# Substitutions in a nanobody against a peroxiredoxin

The target is a thioredoxin-dependent peroxiredoxin, an enzyme that reduces peroxides. The site spans helix, strand and loop residues.

Target sequence, possibly one domain of the protein: MIASGSQAPSFSLPGTDGNSIGRYDLSEYTEKGTVVLLFYPFDFSPVCTAELCGFRDSEWLTFTPDLDVFGVSTDSAFAHRTFIQQNDLPFPLLSDRDGRVSEQYGVLYEELEGHPNVSKRAVFVIDDDRTVQYAWEADEYTIDPDIDEVHRAVEELASVEV

Starting binder, a 124-residue nanobody: EVQLVESGGGVVQPGRSLRLSCAASGFTFSDSYMHWVRQAPGKGLEWIGYISKDGYLYYNPSLKSLVTISRDDSTNTLYLQMNSLRAEDTAIYYCAKEVGPGEPVEDDDDFYYWGKGTLVTVSS

Predicted structure:
Amino acid sequence: MIASGSQAPSFSLPGTDGNSIGRYDLSEYTEKGTVVLLFYPFDFSPVCTAELCGFRDSEWLTFTPDLDVFGVSTDSAFAHRTFIQQNDLPFPLLSDRDGRVSEQYGVLYEELEGHPNVSKRAVFVIDDDRTVQYAWEADEYTIDPDIDEVHRAVEELASVEV
Amino acid sequence: EVQLVESGGGVVQPGRSLRLSCAASGFTFSDSYMHWVRQAPGKGLEWIGYISKDGYLYYNPSLKSLVTISRDDSTNTLYLQMNSLRAEDTAIYYCAKEVGPGEPVEDDDDFYYWGKGTLVTVSS
């Protein structure tokens, strides 16, 4: 896993907001503010659903200015769109189909439960210089991130920015 | 040129089974992720599932118990087996191919190649 203080690898990935499939470029969002990346193993799994719905239900996601949140997995954009629609997720999901972005962030399983190239459960908070300011990886793929911890990392950036 | 031609649609009684085929050409089928998607009359697209190039299967949870996706790389054919068909399964069924790295596309926002579709009508 890349460490706090590292420059976040740039990427351009397919993804969806639940309506249309489009392309998402990390640098376009970091130029505007803070980005949170939520890496996770599988669309539709109970643990991943609970994680993403937990972030969905967090009011600070909606009210923090200049914050963008993206889920990232190796699932297809069609699967992502269905997952968003079935769970009313308020943030886009990005398709790292070949696992290359997950590998660059150091959060790729070569195999998980028989599936090749699966993203680990991890969270990165990235500032407007594309610097990682918070990095967390689950000890086991069934352990969800601490949402309050992520919130505090985002707040620390908001209190320092102009 | 990527071509996808679905077949096997038609009128079928409720409770029966049906297998759809998608004949593929113009690309390396064995390296491709292949999807089934359907559209009921007057409704949006509903993703059914996909099969990876390595043969792993991914399904819409709402349909998982009713469908089976398979592929035959020796004949460049994708299959959708549907069981216990219901009236709400009436739809146009499309196969779709994911655009791979470096493949030519007409638009930067084109992420899939689509077949023409085959109509399935479940009528009691």

All structures and binding outcomes here are computed predictions, and none comes from an experiment. Numbering is sequential along each chain and follows no antibody scheme.

At the start, binder framework residues gather around target Phe78, while the three binding loops, CDR1 to CDR3, all meet target Arg97. Each round makes a substitution in the incumbent, the best design so far.

## Round 1: p.Tyr33Trp

Q: Binder Tyr33, in CDR1, rests against target Arg97. Suppose p.Tyr33Trp is present. Is the result a poorer binder?

A: No, it is predicted to be a better one, and it becomes the incumbent. Trp33 still meets Arg97, though binder His35 loses contact with target Phe78. Either ring suits arginine's flat, charged end, so the contacts leave the gain unexplained.

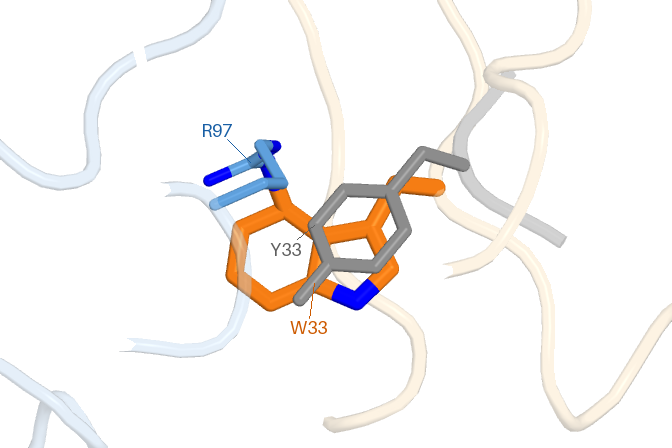
The p.Tyr33Trp site appears with target Arg97, with the old side chain gray, the new one orange and the target blue. In every panel, a dashed line is a polar contact in that particular model; the text goes by what most predictions agree on, which may be fewer bonds.

## Round 2: p.Tyr112Phe

Q: Binder Tyr112, in CDR3, touches target Phe78 and hydrogen-bonds to the backbone of target Ala77. Judge p.Tyr112Phe: does binding drop?

A: No, predicted binding climbs sharply, and the substitution is kept. Phe112 gives up the bond but retains Phe78. Hydrogen bonds appear from the binder's Leu45 backbone to target Arg81, and from binder Glu98 to target Ser76. Removing the hydroxyl may let the binder settle more comfortably.

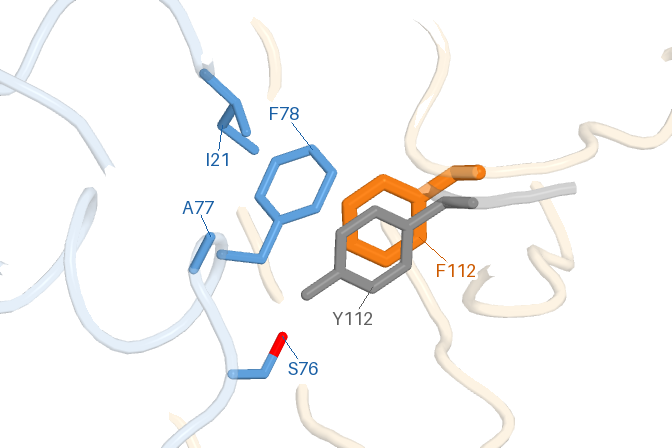
Target Ile21, Ser76, Ala77 and Phe78 are drawn with p.Tyr112Phe.

## Round 3: p.Pro101Asn

Q: Binder Pro101, in CDR3, lies against target Asp98. What does p.Pro101Asn do to binding?

A: It greatly weakens predicted binding, so the incumbent stays. Asn101 still touches Asp98 and binder His35 regains target Phe78, but binder Leu45 loses its bond to target Arg81. These shifts do not explain so large a loss.

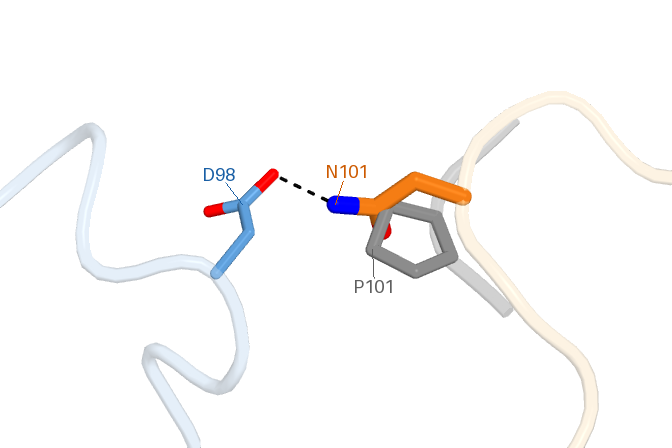
Target Asp98 is shown beside p.Pro101Asn.

## Round 4: p.Trp33Gln

Q: Binder Trp33 leans on target Arg97. If the budget covers only variants that improve binding, does p.Trp33Gln qualify?

A: It does not; predicted binding falls steeply, and Trp33 stays. The variant cannot be placed reliably, so its contacts are unknown. A flexible, neutral amide is plausibly a poor replacement for a broad ring beside arginine.

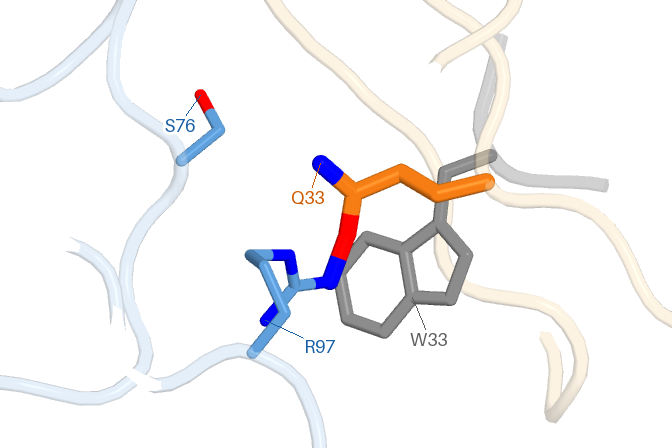
This view shows p.Trp33Gln with target Ser76 and Arg97.

## Round 5: p.Trp33Tyr

Q: The reversion p.Trp33Tyr restores the binder's original ring opposite target Arg97. Does it favor binding or disfavor it?

A: Neither, the prediction suggests, and the incumbent stands. Tyr33 contacts Arg97 as tryptophan does. With binder Phe112 present, tryptophan's earlier advantage is not evident, so it may depend on context.

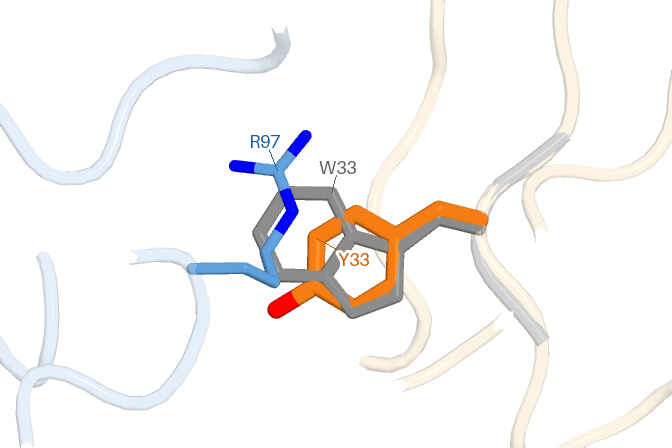
Target Arg97 appears next to p.Trp33Tyr.

## Round 6: p.Pro101Glu

Q: Binder Pro101 touches target Asp98. Suppose p.Pro101Glu is present. Does the nanobody become a poorer binder?

A: Yes, it is predicted to be poorer, and proline stays. Glu101 brings a negative charge near the negative Asp98, so repulsion probably contributes. Binder His35 regains target Phe78 without rescuing the design.

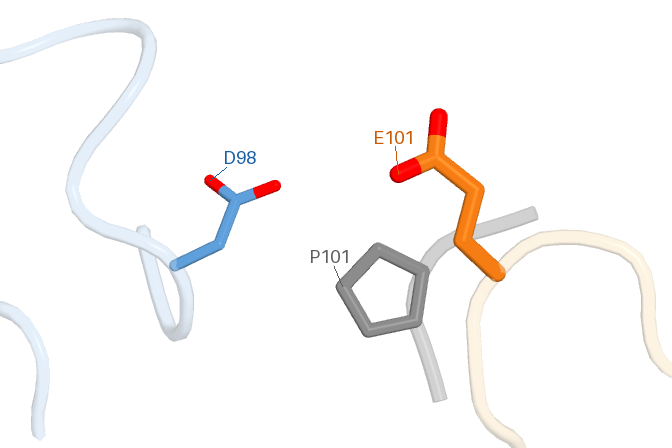
The close-up shows p.Pro101Glu and target Asp98.

## Round 7: p.Trp33Asp

Q: Binder Trp33 sits against target Arg97. Judge the p.Trp33Asp variant: does binding drop?

A: Yes, modelled binding drops, and the incumbent remains. Asp33 forms a salt bridge with Arg97 and binder His35 meets target Phe78, while binder Leu45 loses its bond to target Arg81. Charge pairing apparently cannot replace a large aromatic surface here.

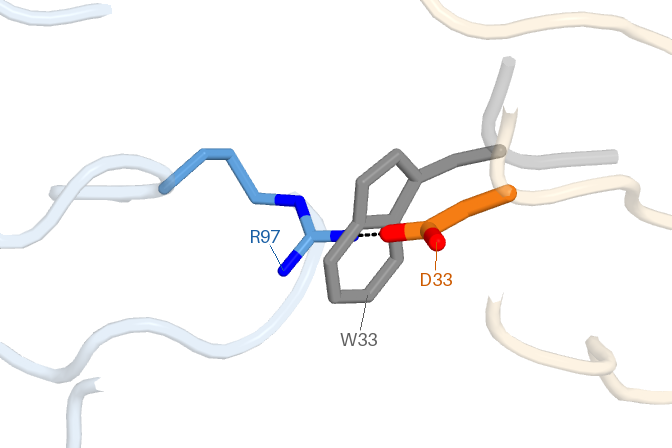
Target Arg97 is drawn alongside p.Trp33Asp.

## Round 8: p.Tyr50Trp

Q: Binder Tyr50, in CDR2, contacts target Ser76 and Arg97, hydrogen-bonding to the latter. What does p.Tyr50Trp do to binding?

A: It weakens predicted binding severely and is dropped. No trustworthy arrangement of the complex emerges. The double ring may be too bulky for this spot, though there are no contacts to confirm that.

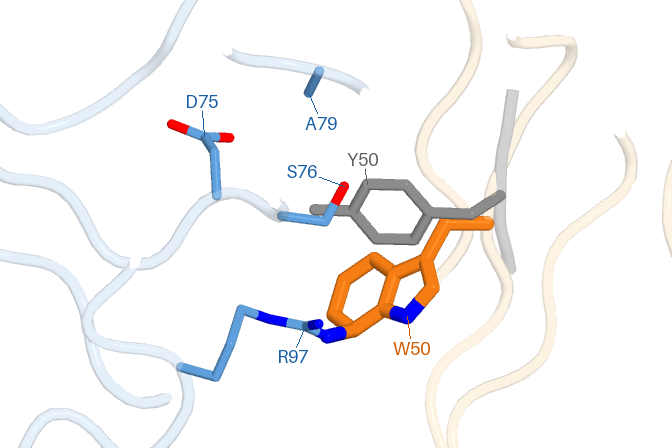
Target Asp75, Ser76, Ala79 and Arg97 accompany p.Tyr50Trp.

## Round 9: p.Phe111His

Q: Binder Phe111, in CDR3, covers target Pro14, Ile21, Gly22 and Arg23. Does p.Phe111His earn a place in a budget reserved for improved binding?

A: It does not; computed binding goes far down, and Phe111 stays. His111 reaches only Ile21 and Gly22, and binder Glu98 loses its bond to target Ser76. A smaller, more polar ring probably covers this largely nonpolar patch less well.

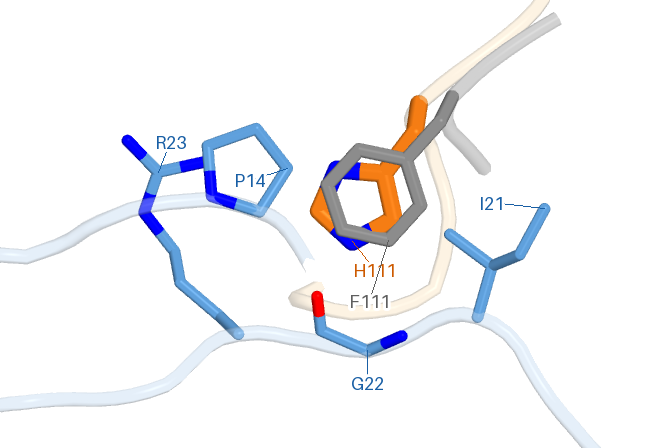
Here p.Phe111His appears with target Pro14, Ile21, Gly22 and Arg23.

## Round 10: p.Tyr50Ser

Q: Binder Tyr50 lies against target Ser76 and Arg97 and hydrogen-bonds to the arginine. Does p.Tyr50Ser favor binding or disfavor it?

A: It favors predicted binding and joins the incumbent. Ser50 only grazes Ser76. Binder His35 regains target Phe78, while the bonds from binder Leu45 and Glu98 to target Arg81 and Ser76 disappear. Relief of crowding could outweigh the lost contacts, which would also fit tryptophan's result here.

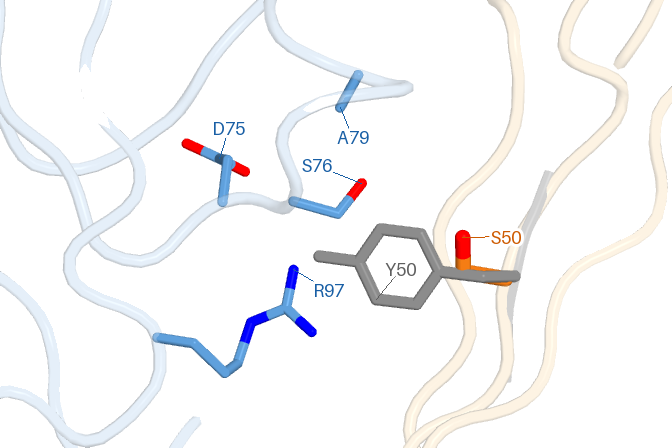
The view shows p.Tyr50Ser with target Asp75, Ser76, Ala79 and Arg97.

## Round 11: p.Trp33His

Q: Binder Trp33 still rests on target Arg97. Suppose p.Trp33His is made. Is this a poorer binder?

A: Yes, a poorer one in the prediction, so Trp33 remains. His33 scarcely reaches Arg97, and binder Pro101 loses target Asp98. The smaller ring seems to offer the arginine too little surface.

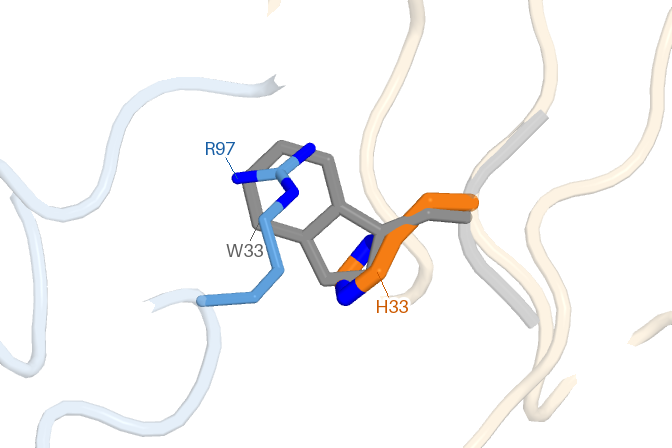
Target Arg97 is pictured with p.Trp33His.

## Round 12: p.Asp108Gln

Q: Binder Asp108, in CDR3, hydrogen-bonds through its backbone to target Arg23. Judge p.Asp108Gln: does binding fall?

A: No, predicted binding holds steady, and the incumbent is unchanged. Gln108 keeps the bond, and binder Asp109 gains a salt bridge with Arg23. The swap is probably tolerated because the contact belongs to the main chain.

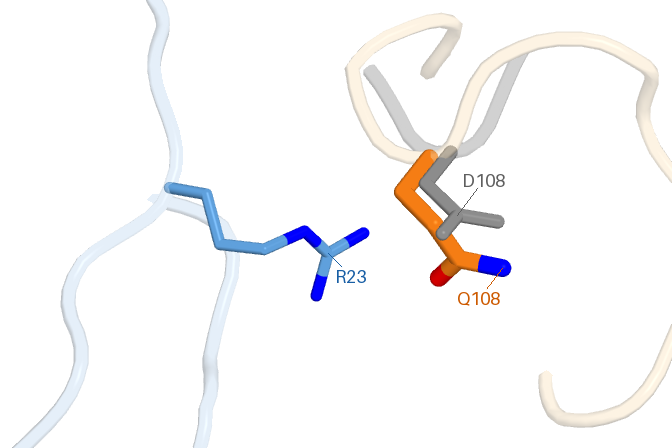
Target Arg23 appears beside p.Asp108Gln.

## Round 13: p.Tyr58Phe

Q: Binder Tyr58, in CDR2, both touches and hydrogen-bonds to target His115. What does p.Tyr58Phe do to binding?

A: Nothing notable; computed binding holds, and Tyr58 stays. Phe58 keeps the ring contact without the hydrogen bond, suggesting that the hydroxyl adds little.

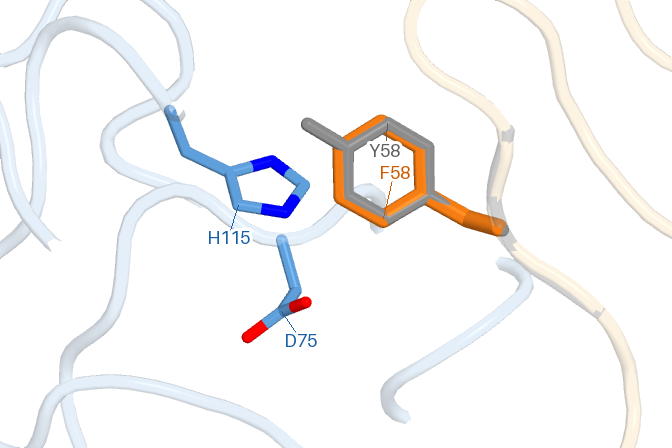
Target Asp75 and His115 are shown with p.Tyr58Phe.

## Round 14: p.Phe112Tyr

Q: Binder Phe112 now contacts target Ile21 and Phe78. With room only for variants that improve binding, does p.Phe112Tyr qualify?

A: It does not; predicted binding goes down, and Phe112 stays. Tyr112 touches the same residues, so the contacts give no reason. As in round 2, a hydroxyl extending the ring may fit awkwardly.

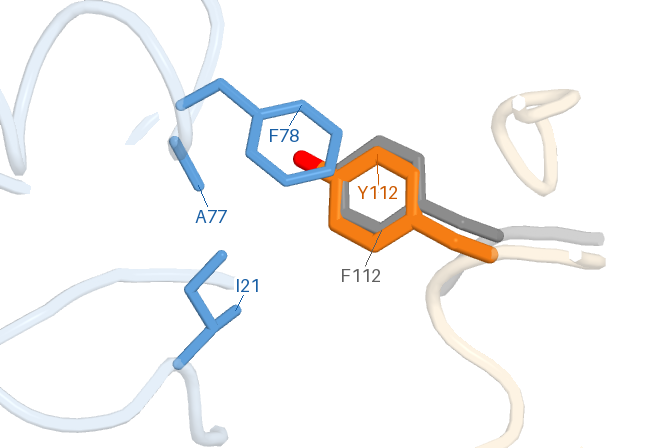
This close-up shows p.Phe112Tyr with target Ile21, Ala77 and Phe78.

## Round 15: p.Pro101Arg

Q: Binder Pro101 rests against target Asp98. Does p.Pro101Arg favor binding or disfavor it?

A: Neither, as modelled, so the incumbent stands. Arg101 forms a salt bridge with Asp98 but also presses against the positive target Arg100. Attraction and repulsion may cancel. Proline itself appears dispensable in this incumbent.

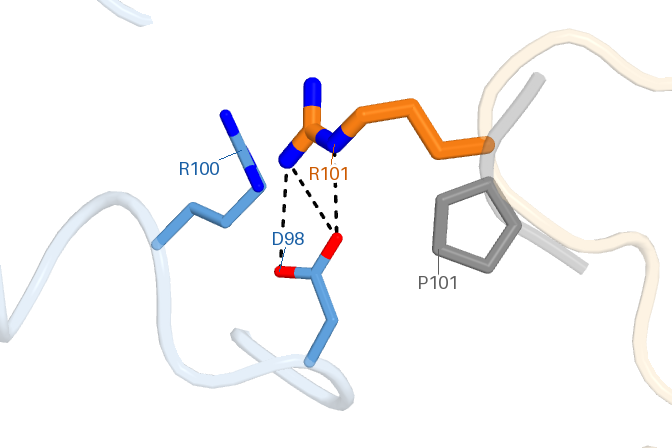
Target Asp98 and Arg100 are drawn with p.Pro101Arg.

## Round 16: p.Phe111Glu

Q: Binder Phe111 spans target Pro14, Ile21, Gly22 and Arg23. Suppose p.Phe111Glu is present. Does the binder become poorer?

A: Yes, it is expected to bind less well, and Phe111 remains. Glu111 touches Pro14 and Ile21 and forms a salt bridge with Arg23, but leaves Gly22. Binder Pro101 also loses target Asp98. Broad nonpolar coverage seems worth more than the charge pair.

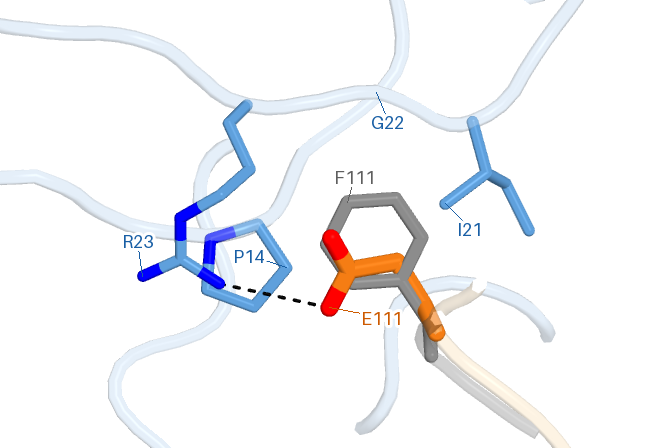
Target Pro14, Ile21, Gly22 and Arg23 appear with p.Phe111Glu.

## Round 17: p.Phe112Asp

Q: Binder Phe112 lies against target Ile21 and Phe78. Judge the p.Phe112Asp variant: does binding drop?

A: No, predicted binding holds steady, and the incumbent keeps Phe112. Asp112 retains both contacts. Binder Trp47 trades packing for a backbone hydrogen bond to target Thr82, the binder's Leu57 backbone bonds to target His115, and binder Tyr56 loses target Gly114. This rearrangement may compensate for the missing ring.

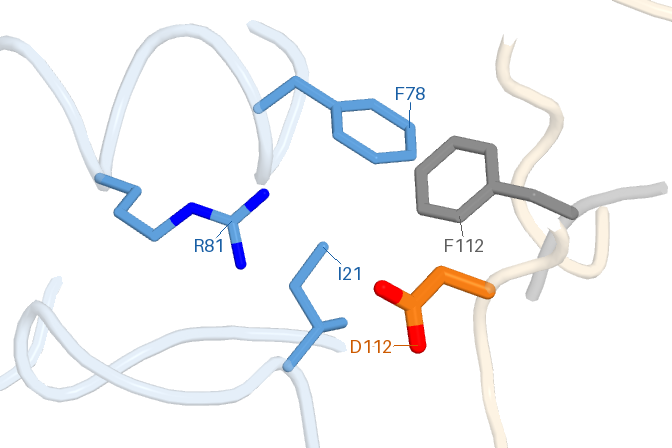
Here p.Phe112Asp is shown with target Ile21, Phe78 and Arg81.

## Round 18: p.His35Trp

Q: Binder His35, in CDR1, touches target Phe78. What does p.His35Trp do to binding?

A: It weakens predicted binding drastically, and His35 stays. The variant finds no dependable placement. Several binder side chains already surround Phe78, so tryptophan may overfill the space.

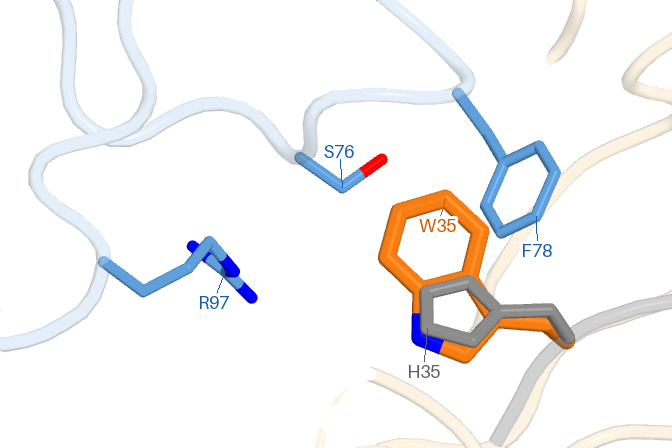
Target Ser76, Phe78 and Arg97 are pictured with p.His35Trp.

## The resulting design: p.Tyr33Trp + p.Tyr50Ser + p.Tyr112Phe

The best design overall is the incumbent from round 10. Its predicted binding is far better than the starting design's, and its interface is modelled with confidence.

Final sequence: EVQLVESGGGVVQPGRSLRLSCAASGFTFSDSWMHWVRQAPGKGLEWIGSISKDGYLYYNPSLKSLVTISRDDSTNTLYLQMNSLRAEDTAIYYCAKEVGPGEPVEDDDDFFYWGKGTLVTVSS

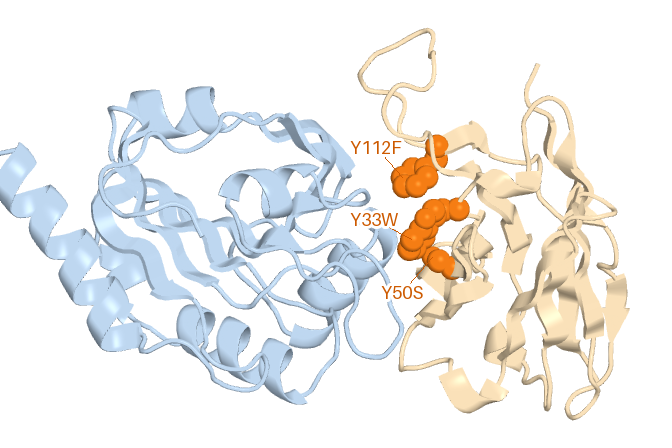
The whole complex shows the target in pale blue and the binder in pale orange, with p.Tyr33Trp + p.Tyr50Ser + p.Tyr112Phe as orange spheres.

## What this target wants from a binder

The predictions favor a snug enclosure of target Phe78 by binder His35, Val37, Trp47, Ala96, Phe112 and Trp114. At binder position 112 they prefer phenylalanine to tyrosine, although aspartate does about as well as phenylalanine.

Opposite target Arg97, which pairs with binder Glu98, they favor tryptophan or tyrosine at binder position 33 and a small serine at 50. Over the target's strand patch, from Pro14 to Arg23, phenylalanine is the best residue tried at binder position 111. They tolerate phenylalanine at binder position 58, glutamine at 108 and arginine in place of proline at 101.

In the binder, the predictions argue against tryptophan at 35 or 50; glutamine, aspartate or histidine at 33; histidine or glutamate at 111; and asparagine or glutamate at 101. Fit and coverage appear to matter more than added charge pairs, since no variant with a new salt bridge improves predicted binding.